The target is the C1q domain of the human collagen alpha-2(VIII) chain: SAHATPAFTAVLTSPFPASGMPVKFDRTLYNGHSGYNPATGIFTCPVGGVYYFAYHVHVKGTNVWVALYKNNVPATYTYDEYKKGYLDQASGGAVLQLRPNDQVWVQMPSDQANGLYSTEYIHSSFSGFLLCPT

The starting binder is a helical miniprotein of 72 residues: NRLRELLRELKRLVAQGQDSSAAKAAIEVAERFFKRLEASGGGSSEAREEEAALYTTVRRIFDRALRKRRRQ

Predicted complex (target, then binder):
Amino acid sequence: SAHATPAFTAVLTSPFPASGMPVKFDRTLYNGHSGYNPATGIFTCPVGGVYYFAYHVHVKGTNVWVALYKNNVPATYTYDEYKKGYLDQASGGAVLQLRPNDQVWVQMPSDQANGLYSTEYIHSSFSGFLLCPT
Amino acid sequence: NRLRELLRELKRLVAQGQDSSAAKAAIEVAERFFKRLEASGGGSSEAREEEAALYTTVRRIFDRALRKRRRQ
């Protein structure tokens, strides 16, 4: 459209981000309306409405538990086991109603399940977009 | 409360030797949820949605731990 719709896809390019804080997907493939900040890993809602978010994470070394957070409260959880010799992928997402300045991010809530893996060529990712303004 | 009951059963499996990183993570996250629920007074629709999502994940971890114990 003539005005960029809030939408983004970001990828993680290095392994094993810290648990207990937003995962910083450091490279954007698209970042319309500049709602996603790759320095923090946080999407800040620029237009109130109904949004869809998805994440896809690779698992290596230890199990992975990730959650989609809205304003520091987990909305949905995804868990997968690491299996030696495999590079598995786990995915999750949710539809969320947001007000302007609501924040959404992906975070591993426990250091006991923090095996989120990426490299320059094997990407975990985080995406979101506006479905309908309200 | 289904999640509280499930957490108790998972703790029993851990005490009986099913002490895994998955079980530790599940206990930690569920206990943190209950602390937040107590602090907030409970009952919001967001809290109920989080509880349901958390139950699903913890249930999966519990069922896997139970299967591993039965094979041992």

The site centres on the target's aromatic strand residues W65, Y77 and Y79, with P74 to T76 alongside and loops supplying N63, E81 and P109 to A113. The binder covers it with helices 2 and 3. Its A25, A26, V29, L54, T57 and I61 gather around target W65, while its E28, R32, E50 and R64 make polar contacts with target S110, the P109 backbone, Y77 and E81, respectively.

Nothing here is measured in the lab: structures are computed, and each effect reflects how a predictive model rates the interface. Each design is compared with the parent sequence, the best one so far, and all changes are in the binder.

The first design is E49R+A53Q+R64K, and predicted binding is greatly improved. All three positions lie on helix 3. Where A53 only grazes target A75 and Y77, Q53 rests against target T76 and hydrogen bonds to both T76 and the Y77 backbone. Position 49 has no lasting contact either way, and K64 keeps the salt bridge to target E81. Some contacts go, including binder L54 against target W65 and the bond from binder R60 to the target Y79 backbone. Glutamine is the likeliest contributor, since its amide suits the polar groups of an exposed strand, but it is not tested alone. All three changes are carried forward.

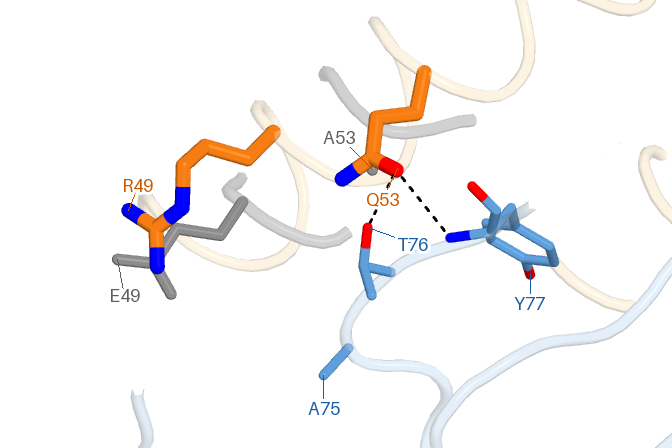
A53Q and E49R with target A75, T76 and Y77; old side chains are gray, new ones orange and target residues blue. Only one of the repeated predictions is pictured each time, with dashes for its possible hydrogen bonds; the text follows the consensus of the predictions, so the two can differ.

With A22F, on helix 2, predicted binding is sharply reduced. The alanine just brushes target N63 and Y79, whereas the phenylalanine presses against both and reaches D80, E81 and A113. Although other contacts appear too, binder A25, E28 and V29 lose their packing against target Q112, S110 and Y77, respectively. The ring probably acts as a wedge that unseats the helix, so A22 stays.

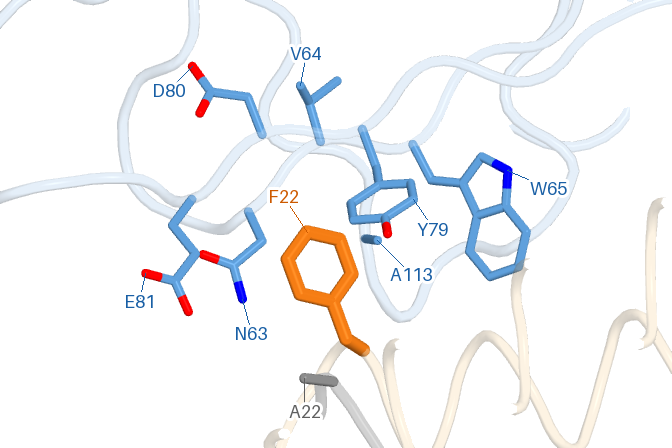
A22F among target N63, W65, Y79, D80, E81 and A113.

S21T leaves predicted binding essentially unchanged. This helix 2 position is on the rim, where serine skims target Q112 and threonine skims T62 as well. Binder A26 and I61 ease off target W65 at no evident cost. The change is not kept.

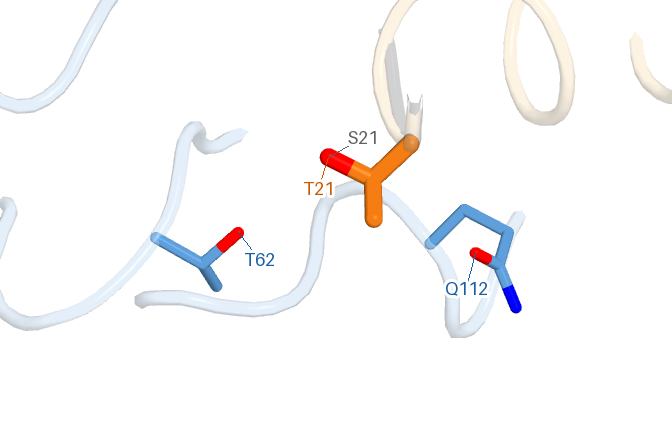
S21T beside target T62 and Q112.

For E9R, predicted binding is about the same. Neither side chain makes a lasting target contact from helix 1, which presumably explains why even a charge reversal passes unnoticed. The parent sequence retains E9.

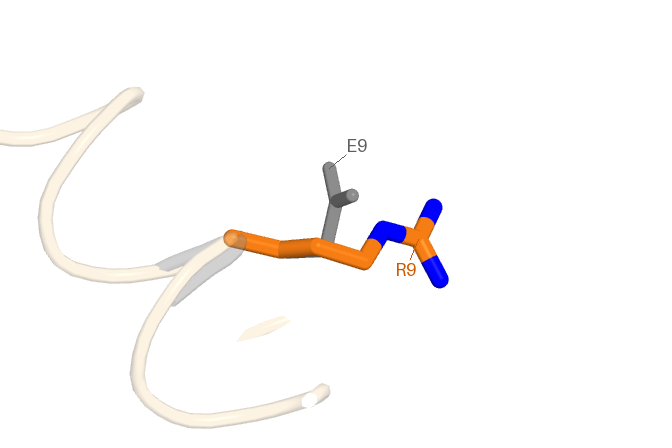
E9R, with no target residue near enough to draw.

Next comes K11R, with predicted binding again effectively unchanged. The positive charge is preserved, and this helix 1 position stays out of the interface. Binder E50 picks up target P74 and binder Q53 bonds to the target A75 backbone, but neither brings a clear benefit, and K11 remains.

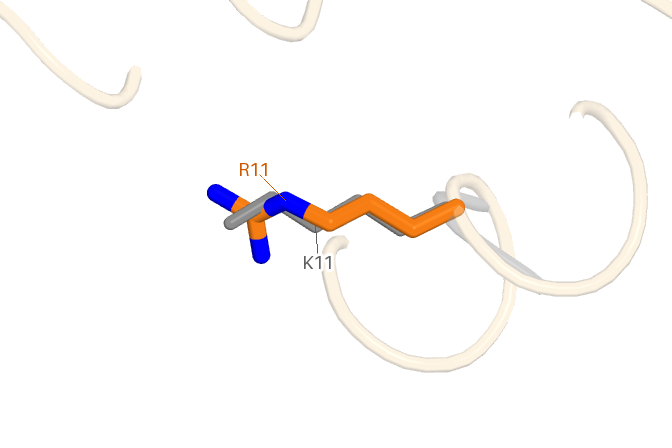
K11R, with no target residue within drawing range.

R36I reduces predicted binding by a wide margin and is dropped. In the parent sequence, R36 reaches from helix 2 to lie against target P74, which the shorter, branched isoleucine hardly meets. Central packing suffers too, as binder A25 leaves target W65 and binder V29 leaves target Y77. Arginine's long, flexible chain may help seat this end of the helix in a way that hydrophobicity alone cannot.

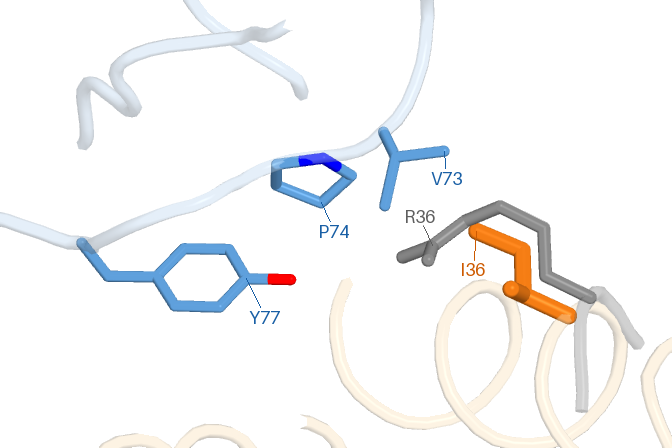
R36I near target V73, P74 and Y77.

With T57I, predicted binding is slightly improved. Both residues sit on helix 3 against target W65 and Y79, so the partners are the same. Isoleucine keeps threonine's branched shape but replaces the hydroxyl with hydrocarbon, plausibly a better match for two aromatic rings. Binder A26 and I61 give up their packing against target W65. I57 joins the parent sequence.

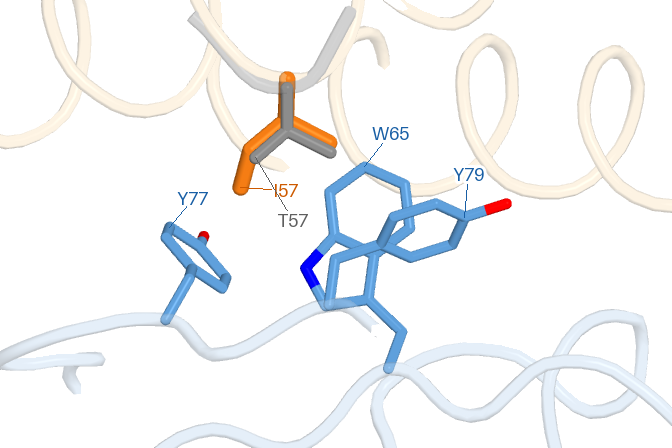
T57I with target W65, Y77 and Y79.

The combination K24S+L54V+K64H reduces predicted binding. On helix 2, S24 still meets target Q112. On helix 3, the smaller V54 holds target Y77 but no longer reaches W65, and H64, shorter than lysine and mostly uncharged, loses the salt bridge to target E81. Target W65 also trades binder A25 for A26 and I61. Either the lost charge pair or the altered packing could be responsible, and none of the changes is kept.

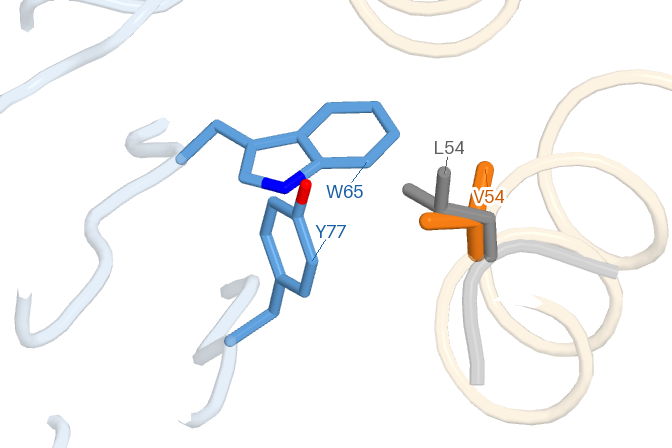
L54V beside target W65 and Y77.

S21N makes no appreciable difference to predicted binding. In the current parent sequence S21 rests against target Q112, and asparagine does likewise without adding a hydrogen bond. Small polar residues seem interchangeable here, and the serine is left in place.

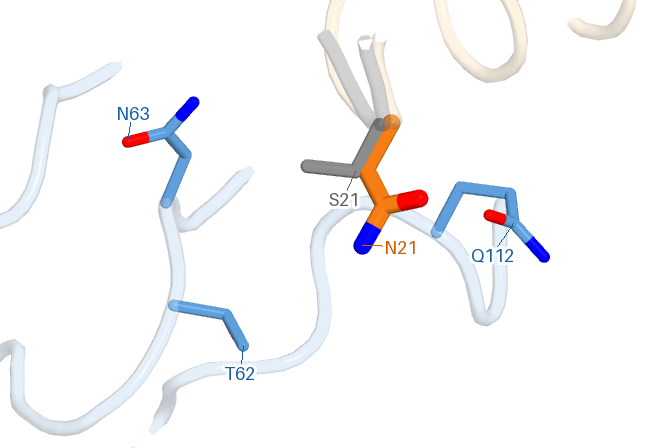
S21N with target T62, N63 and Q112.

In V14A+S21K+F33Y, predicted binding is improved. K21 lies against target Q112, as the serine does, while position 14 on helix 1 and position 33 on helix 2 have no persistent target contact before or after. The contacts do not explain the gain. An effect on the binder's own fold is possible, since alanine and lysine favor helices more than valine and serine do, but no single change can be credited. All three pass into the parent sequence.

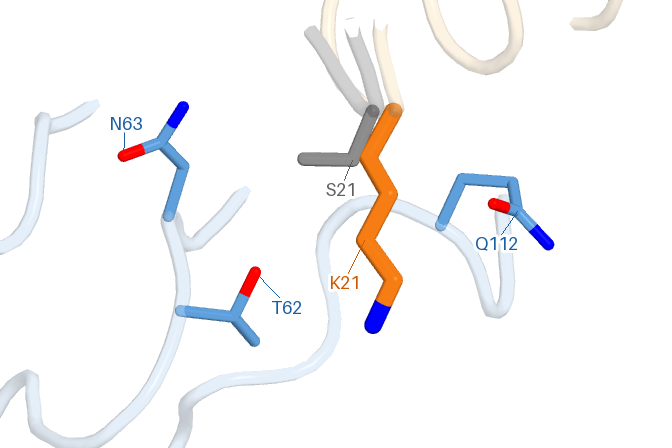
S21K near target T62, N63 and Q112.

A25H+R32W+E50W strongly reduces predicted binding. The binder can no longer be placed reliably, so only the old contacts are informative. Binder A25 fits against target W65 and Q112, R32 bonds to the target P109 backbone, and E50, on helix 3, bonds to and leans on target Y77. Histidine may crowd the alanine's niche, and the tryptophans may be poor substitutes for the polar side chains, but these effects cannot be separated. The design is set aside.

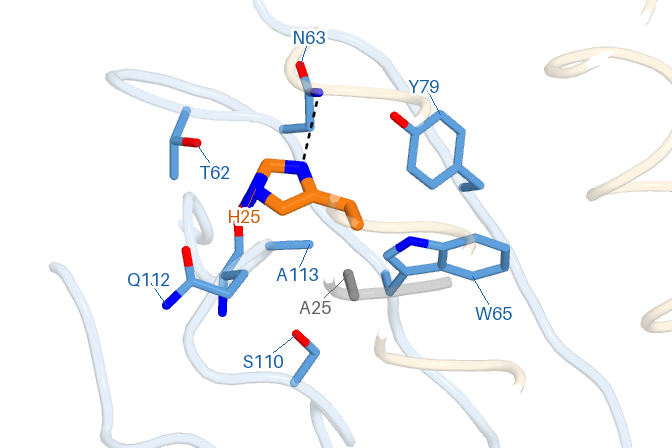
A25H among target N63, W65, Y79, S110, Q112 and A113.

With R32L+L54I+I57W, predicted binding is also greatly reduced. L32 touches target P109 but has no side-chain donor for its backbone. I54 keeps target Y77 and loses W65, while W57 still contacts target W65 and Y79. Binder A25 leaves target W65 and picks up A113, which suggests that the bulky tryptophan may shift the helices on the aromatic patch. A new hydrogen bond from binder R36 to target Y77 does not compensate, and the parent sequence stands.

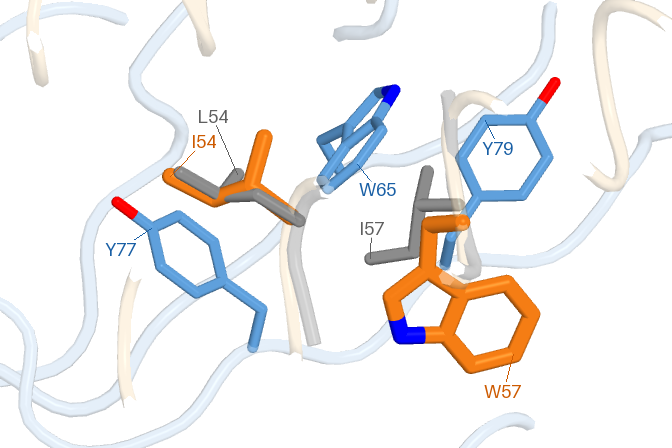
I57W and L54I with target W65, Y77 and Y79.

The design A26Y+E50F+K64N brings a large reduction in predicted binding, and no trustworthy arrangement of the complex emerges. In the parent sequence, A26 on helix 2 sits just at the edge of target W65, where a tyrosine may not fit. Phenylalanine cannot reproduce the hydrogen bond from E50 to target Y77, and asparagine lacks the charge that pairs K64 with target E81. Any of these could contribute, and all three are discarded.

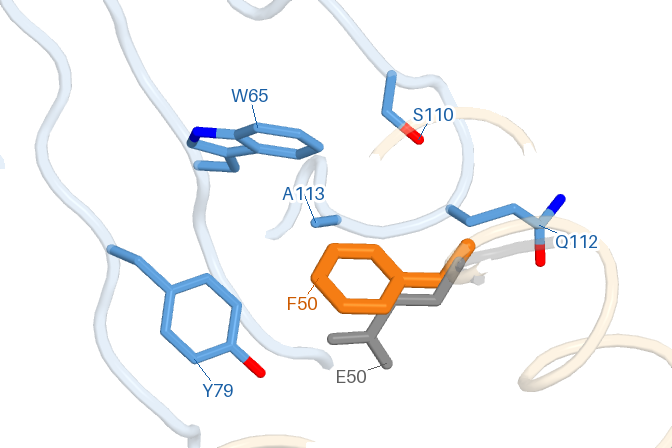
E50F, with the old binder laid onto the new pose, and target W65, Y79, S110, Q112 and A113.

For A23L+T56P+R70L, predicted binding is slightly reduced. Neither position 23 on helix 2 nor positions 56 and 70 on helix 3 engage the target steadily, so the effect is presumably indirect. Some packing is gained elsewhere, but binder Q53 loses its bond to the target Y77 backbone. Proline could disturb the helix near Q53, though this design cannot establish that. The changes are not kept.

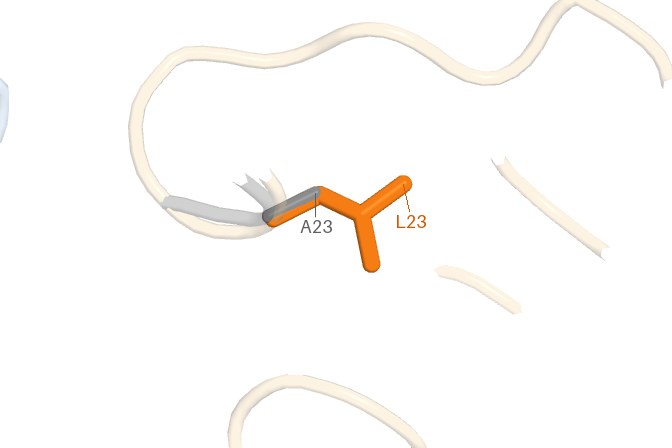
A23L, with no target residue close enough to show.

S40A+V58A+R70L likewise leaves predicted binding a little reduced and is not adopted. Position 40 on helix 2 and position 70 stay clear of the target, while shortening V58 on helix 3 removes a glancing contact with target W65. That ring exchanges binder A25 for A26, and binder E28 stops packing against target S110. R70L is common to this design and the previous one, which makes it a suspect, but it is never tested alone.

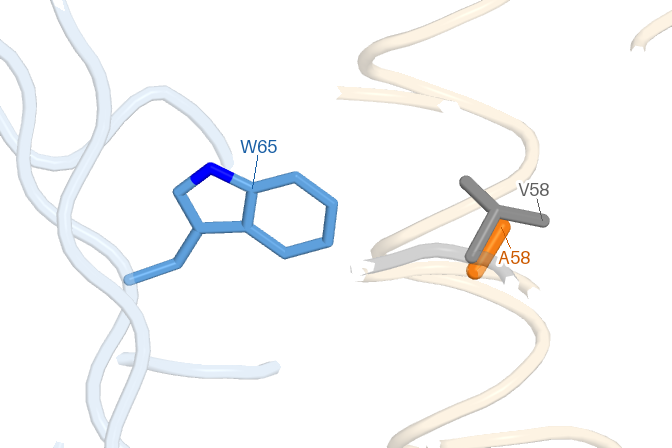
V58A beside target W65.

With K21S+Q53F+I57Q, predicted binding is heavily reduced. S21 only grazes target Q112. F53 scarcely reaches target T76 and forfeits the hydrogen bonds to T76 and the Y77 backbone. Q57 still meets target W65 and Y79, but places an amide against the rings, and binder A25 and L54 both come away from target W65. The chemistry looks inverted, with a nonpolar group facing the strand's polar atoms and a polar one on the aromatic patch, although each change's share is unknown. The parent sequence is retained.

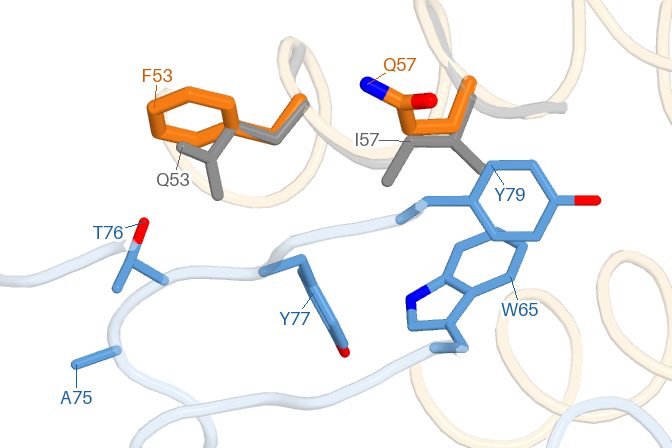
I57Q and Q53F with target W65, A75, T76, Y77 and Y79.

R32N+R49Q+T56P leaves predicted binding roughly unchanged. The shorter N32 loses the bond to the target P109 backbone, and positions 49 and 56 remain out of contact. Binder L54 leaves target W65, but binder A26, Q53 and R60 gain contacts with target W65, the A75 backbone and E81, respectively, which may offset the losses. The R32 bond thus appears dispensable here, and P56 is not necessarily harmful. These changes are not carried forward.

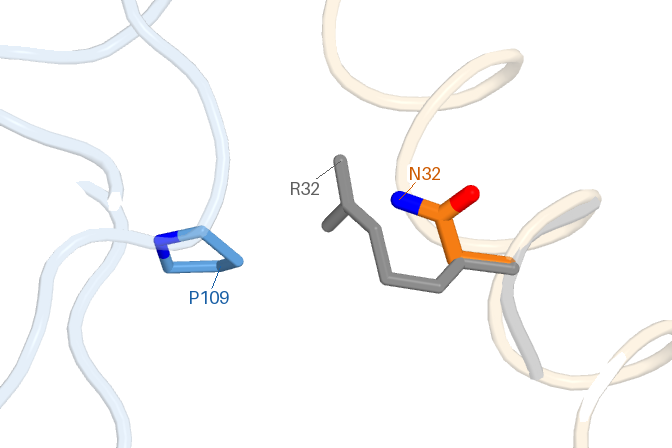
R32N next to target P109.

The best design overall is V14A+S21K+F33Y+E49R+A53Q+T57I+R64K, with predicted binding greatly improved over the start: NRLRELLRELKRLAAQGQDSKAAKAAIEVAERYFKRLEASGGGSSEARREEAQLYTIVRRIFDKALRKRRRQ

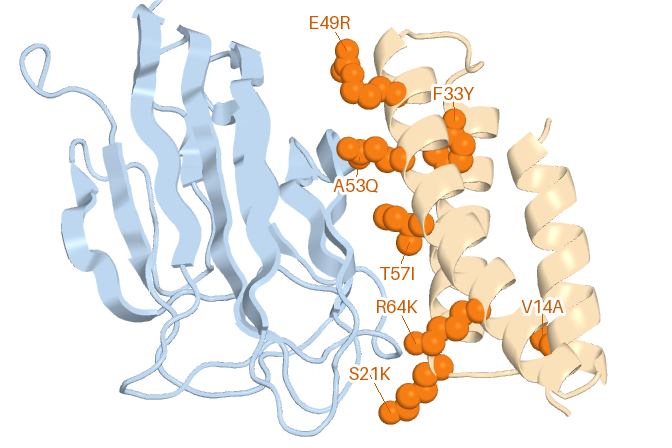
The final complex, with the target pale blue, the binder pale orange and side chains that differ from the start as orange spheres.

For this target, the predictions favor a compact aliphatic surface over its W65, Y77 and Y79: small residues at binder positions 22, 25 and 26, and medium hydrophobic ones at V29, L54, I57 and I61. Isoleucine at 57 has a slight edge over threonine. Predicted binding falls in every design where binder A25 is seen to leave target W65, whereas the contacts of binder A26, L54 and I61 with that ring can come and go.

Around this centre, the predictions favor long polar side chains on the binder: Q53 for target T76 and the Y77 backbone, R36 against target P74, E28 and E50 for target S110 and Y77, and positive charges at 60 and 64 for target E81. Of these, only R36 is tested alone. Binder position 21 tolerates several polar residues, and the helix 1 changes at 9 and 11 matter little. The things to avoid are phenylalanine at 22, isoleucine at 36 and, judging from combined changes, bulky rings at 25, 26, 50, 53 or 57 and loss of the charge at 64.